The target is an adhesin from Enterobacterales, possibly a single domain of it.

Target sequence: MLAGIILPGKKVPNVSTGIISESVAFSTKQLDKKFKHAADFDVTTTRKNGDTIAEYQTAIKSHLDNKTTYEHGTYLLVPESKVFFNPQTNNVVVVDKSGNFVSGWKLDPQTKQYENFINNGTLR

Starting nanobody, numbered sequentially along the chain: QVQLVESGGGSVQAGGSLRLSCAASGSISGNFVFGWFRQAPGKEREGVAALMSDVGFKYYANSVKGRFTVSLDNAKNTVYLQMNSLKPEDTALYYCAARYPKGFYFFNPEAYDYWGQGTQVTVSA

All structures and outcomes here are computational predictions, and real binding may differ.

Round 1 pairs the nanobody swaps Val55Leu in CDR2 and Phe104His in CDR3, and scores below the starting design. Originally, Val55 rests against target Thr68, while Phe104 lies against target Tyr70, His72, Phe85 and Pro87 and hydrogen-bonds to His72 through its backbone. The variant cannot be placed reliably. A polar histidine may suit this largely aromatic patch poorly, but either swap could be responsible.

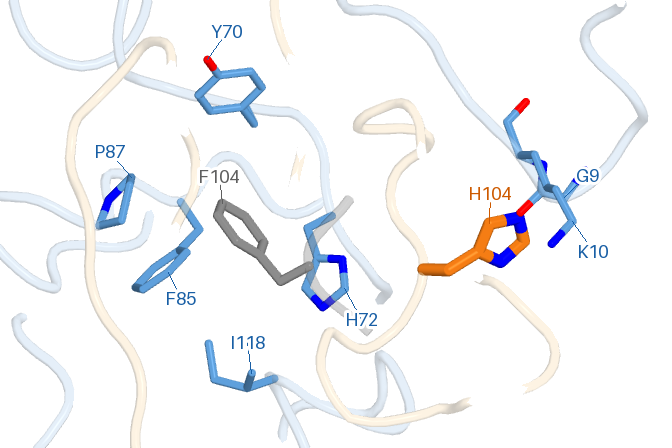
Phe104His near target Tyr70, His72, Phe85 and Pro87, with the old side chain gray, the new one orange and target residues blue. Dashes in these pictures mark polar contacts in a single prediction; the text goes by what most predictions agree on, which may be fewer bonds.

Round 2 tries Phe57Glu with Lys102Gln, which is computed to be unfavorable against the starting design. Phe57 had covered target Pro87, whereas Lys102 only grazed target Pro8 and Gly9. No dependable binding mode emerges. Replacing a nonpolar contact with a charge is a plausible cost, although the swaps are not tested separately.

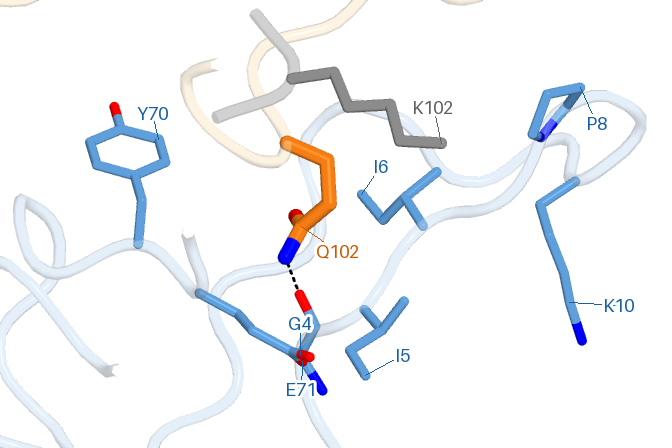
Lys102Gln with target Pro8, Lys10, Tyr70 and Glu71.

In round 3, Val55Ile comes out ahead in the prediction and gives the best design so far. The nanobody shifts, and residue 55 trades its packing against target Thr68 for light contact with target Tyr70 and Pro87. Isoleucine keeps valine's beta branch and adds a carbon, but these faint contacts do not explain the gain.

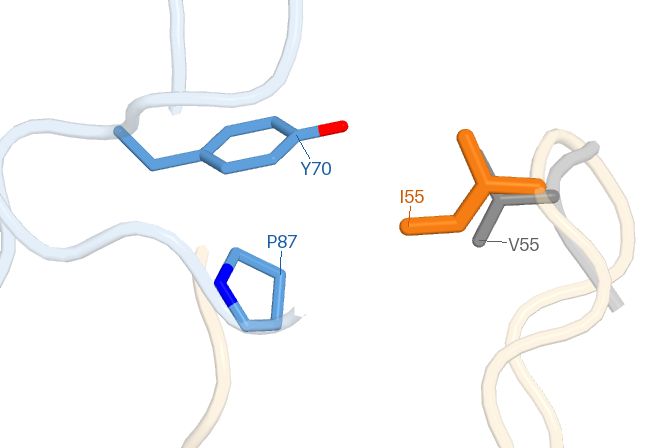
Val55Ile beside target Tyr70 and Pro87, with the old binder laid onto the new pose.

Round 4 combines Ile55Leu and Phe104Ile, and the modelled interface deteriorates sharply. Phe104 had been seated against target Tyr70, His72, Phe85 and Pro87, and the variant has no trustworthy placement. Both swaps preserve hydrophobicity, which suggests a problem of shape. Leu55 also appears in round 1, but neither round separates it from a change at 104.

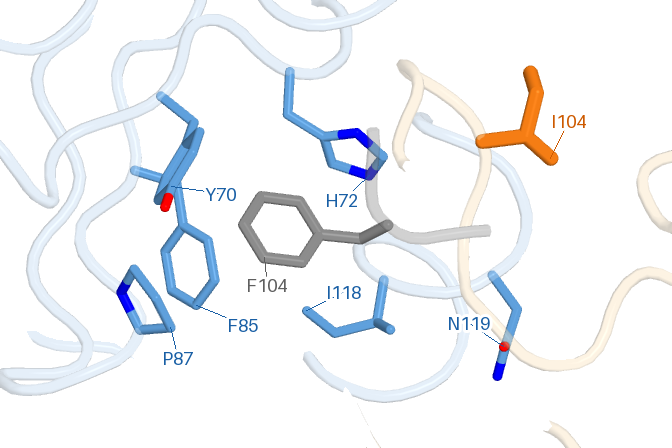
Phe104Ile laid onto the earlier pose, near target Tyr70, His72, Phe85 and Pro87.

Phe107Leu, in round 5, scores level with the best design so far and is not kept. Although the nanobody moves, either residue lies against target Asn119 and hydrogen-bonds to it through the backbone. That bond needs no aromatic ring, which may explain the tolerance.

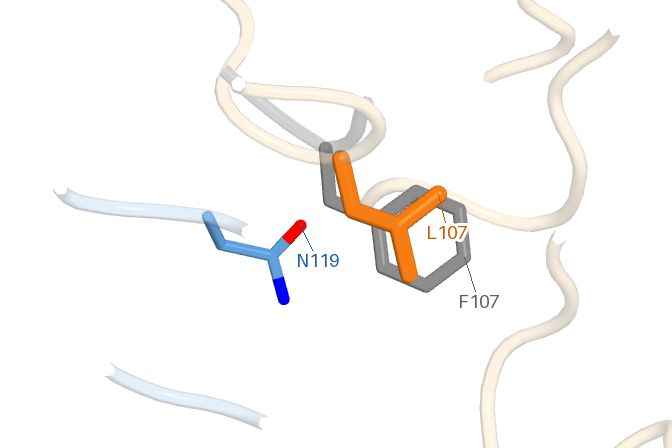
Phe107Leu next to target Asn119.

Round 6 introduces Phe106Tyr, which is predicted to destabilize the complex greatly. Phe106 sits against target Ile118, and with tyrosine the nanobody's position becomes uncertain. The only addition is a hydroxyl, which may crowd the site or lack a hydrogen-bond partner beside this nonpolar residue.

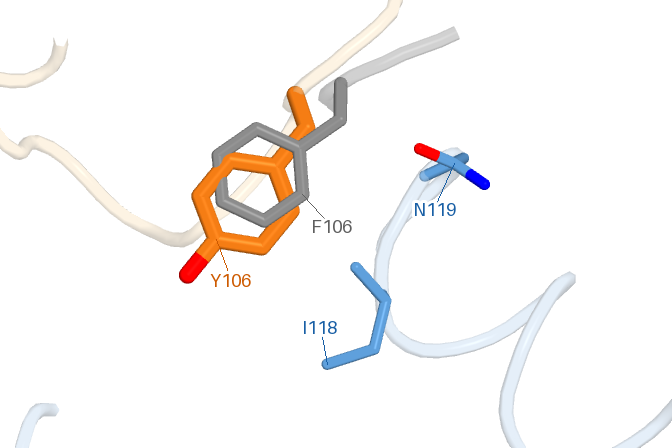
Phe106Tyr with target Ile118 and Asn119.

With Lys102Arg in round 7, the prediction is essentially unchanged, so lysine stays. It has no persistent target contact, while arginine, in a shifted complex, just brushes target Leu2, Gly4 and Pro13. The positive charge is conserved, and such glancing contacts appear to add little.

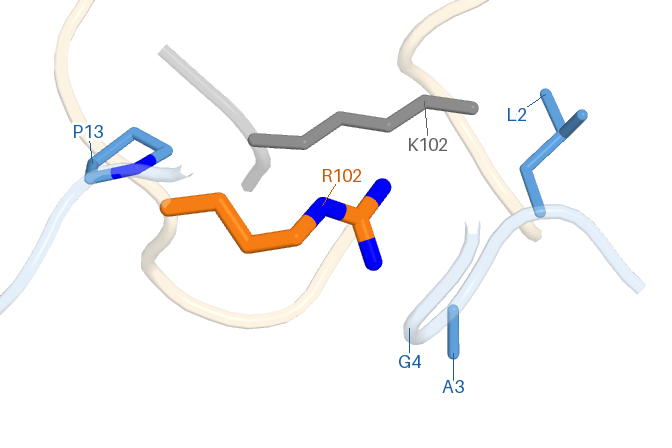
Lys102Arg near target Leu2, Gly4 and Pro13.

Round 8 tests Phe104Leu, which scores about the same as the best design so far and is set aside. Leucine keeps contact with target His72 and Phe85, gives up Tyr70 and Pro87, and gains Ile118 and a backbone hydrogen bond to His72. As the nanobody resettles, its Ile55 meets target Thr68. An aromatic ring at 104 thus seems dispensable.

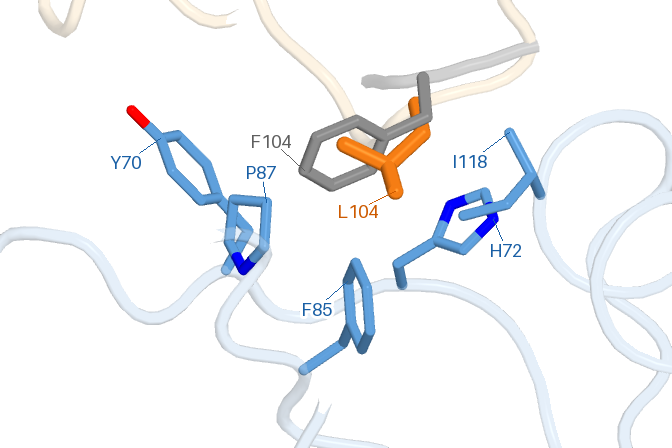
Phe104Leu among target Tyr70, His72, Phe85, Pro87 and Ile118.

In round 9 the swap is Tyr105Trp, and the modelled interface improves, so it is carried forward. Both rings lie against target His72, Asn120 and Gly121, and the main-chain hydrogen bond with target Ile118 persists. The pose adjusts, and residue 105 loses its packing against target Asn119. The broader indole may cover this surface better, though it gains no new partner.

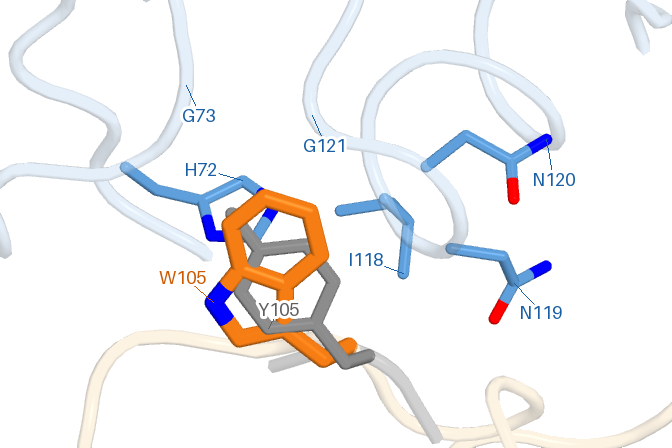
Tyr105Trp with target His72 and Ile118 through Gly121.

Round 10 makes the swap Phe57Pro and scores far below the best design so far. The ring that lay against target Pro87 is gone, and no reliable complex is predicted. Proline also restricts the backbone and removes an amide hydrogen, so it may distort CDR2. Together with round 2, this suggests that position 57 needs a sizeable nonpolar side chain.

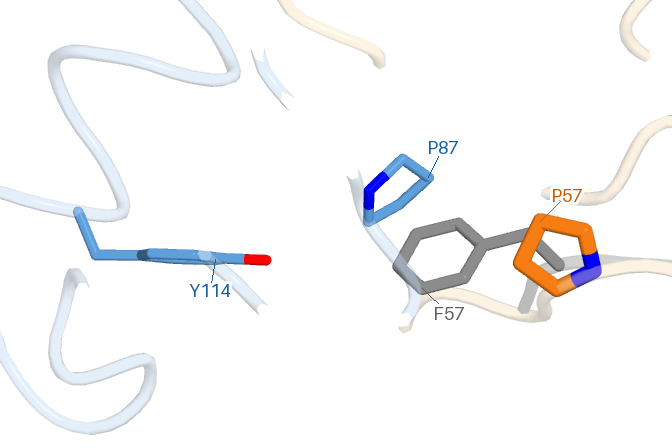
Phe57Pro laid onto the earlier pose, near target Pro87 and Tyr114.

Round 11 joins the reversion Trp105Tyr to Phe106Met; the pair is computed to be favorable and is adopted. Residue 105 keeps its partners, and methionine replaces phenylalanine against target Ile118. Elsewhere, binder Ile55 gains packing against target Tyr70, and binder Phe104 loses contact with Ile118. This design differs from that of round 3 only by Met106 and outranks its successor, which points to methionine as the useful change. Its flexible, nonpolar chain may fit Ile118 better than either ring tried at 106.

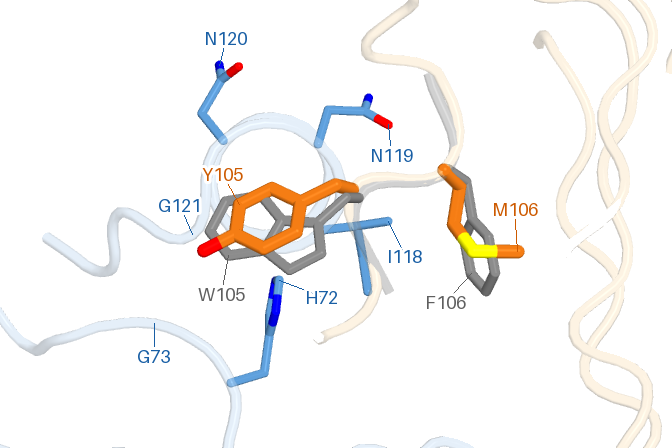
Trp105Tyr and Phe106Met with target His72 and Ile118 through Gly121.

Lys102Arg and Phe104Leu, combined in round 12, are predicted to stabilize the complex, and both are retained. Arg102 skims target Tyr70, where lysine had no lasting contact. Leu104 keeps the packing against target Tyr70, His72 and Phe85 and the backbone bond to His72, but releases Pro87.

The nanobody also repositions: its Ile55 and Gly56 backbones now hydrogen-bond to target Gln88, and its Phe57 reaches target Phe85. In exchange, binder Asp54 loses its hydrogen bond to target Tyr70, and binder Tyr105 leaves target Gly121. Each swap alone was neutral in an earlier design, so the gain may depend on their pairing, on Met106, or on both.

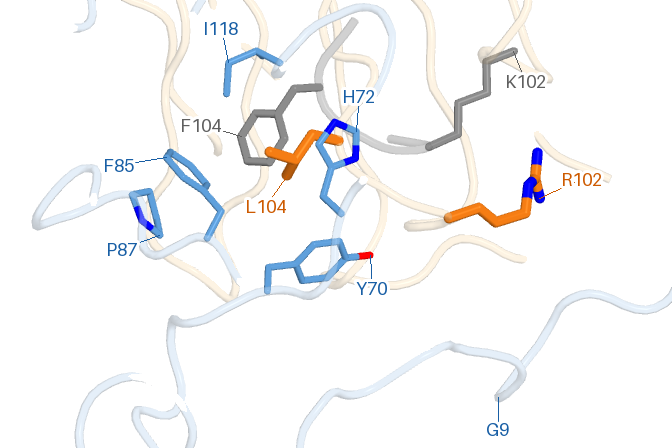
Phe104Leu and Lys102Arg with target Tyr70, His72, Phe85 and Pro87.

Round 13 brings Gly56Asp, which scores above the best design so far and replaces it. The pose moves, but residue 56 makes the same backbone hydrogen bond to target Gln88. No new side-chain contact accounts for the result. Aspartate may help by making the loop less flexible than glycine does.

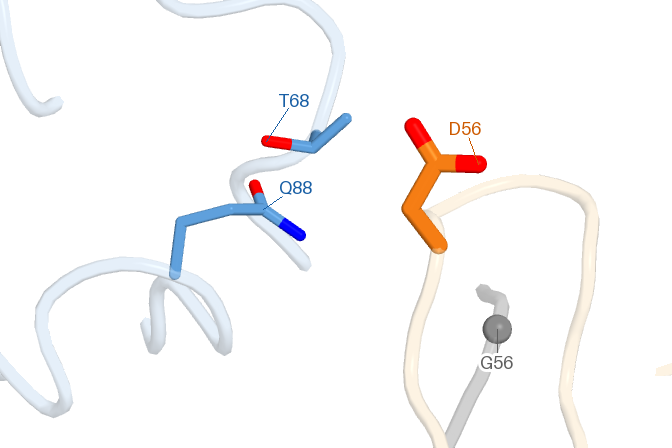
Gly56Asp near target Thr68 and Gln88.

In round 14, Pro101Ala comes out behind in the prediction. Either residue makes only marginal contact with target Tyr70, yet the nanobody shifts and its Ile55 loses the backbone bond to target Gln88. Proline may therefore act indirectly, holding CDR3 in a shape that lets CDR2 engage.

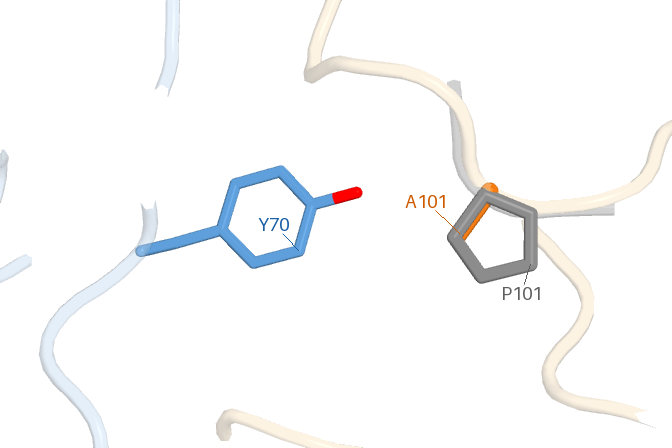
Pro101Ala beside target Tyr70, with the old binder laid onto the new pose.

Round 15 tests Tyr100Glu, which is computed to be neutral and is not adopted. Neither residue holds a steady contact with the target, which probably explains why exchanging a ring for a negative charge matters so little.

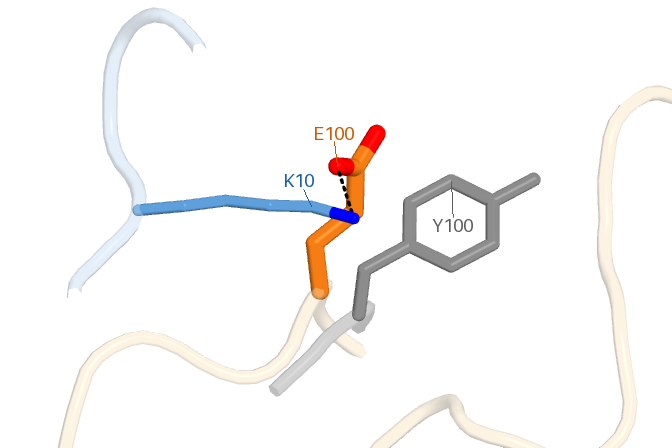
Tyr100Glu with target Lys10.

Ser53Gln, in round 16, leaves the modelled interface about as favorable as before, and serine remains. Neither serine nor the longer glutamine engages the target consistently, so the extra reach appears to go unused.

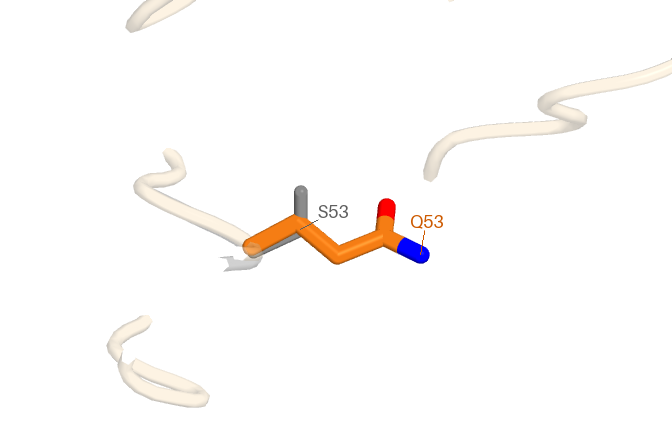
Ser53Gln, with no target residue close enough to be drawn.

The best design overall is that of round 13, carrying Val55Ile, Gly56Asp, Lys102Arg, Phe104Leu and Phe106Met. It scores far above the starting design, and its interface is predicted with confidence.

Final sequence: QVQLVESGGGSVQAGGSLRLSCAASGSISGNFVFGWFRQAPGKEREGVAALMSDIDFKYYANSVKGRFTVSLDNAKNTVYLQMNSLKPEDTALYYCAARYPRGLYMFNPEAYDYWGQGTQVTVSA

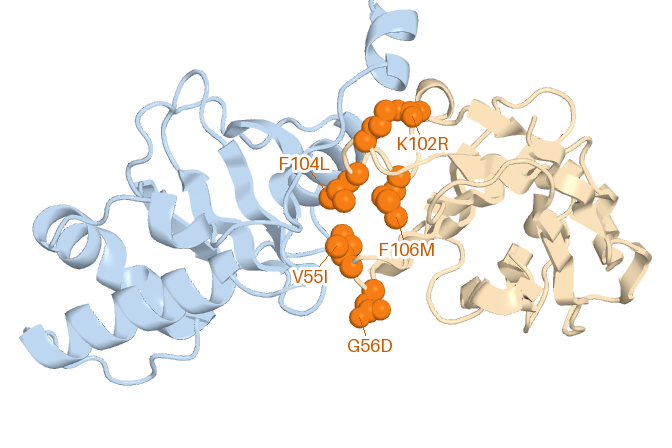
The whole final complex, with the target pale blue, the binder pale orange and side chains that differ from the start as orange spheres.

The predictions favor a binder that covers the target's strand residues Tyr70, His72 and Phe85, and its helical Ile118, with nonpolar side chains. In CDR3, this means leucine or phenylalanine at 104 against the strand patch, with leucine preferred alongside Arg102 and Met106. Position 105 suits tyrosine or tryptophan against target His72 and Asn120, and 106 does best with methionine against Ile118. Backbone hydrogen bonds run from binder Gly103, Leu104, Tyr105 and Phe107 to target Tyr70, His72, Ile118 and Asn119, respectively, so loop shape probably matters too.

In CDR2, the predictions favor isoleucine at 55 against target Thr68, Tyr70 and Pro87, and aspartate over glycine at 56, with both backbones bonded to target Gln88. Binder Phe57 supplies a ring against target Phe85, Pro87 and Ile118. Binder Met52 contacts target Tyr70, and binder Tyr59 lies along target Tyr114 and Ile118 and hydrogen-bonds to Asn119, though neither is varied.

The swaps tried at binder positions 53, 100 and 107 make little predicted difference. The predictions argue against tyrosine at 106, proline at 57 and alanine at 101. They also disfavor Leu55 with His104 or Ile104, and Glu57 with Gln102, although these are tested only as pairs.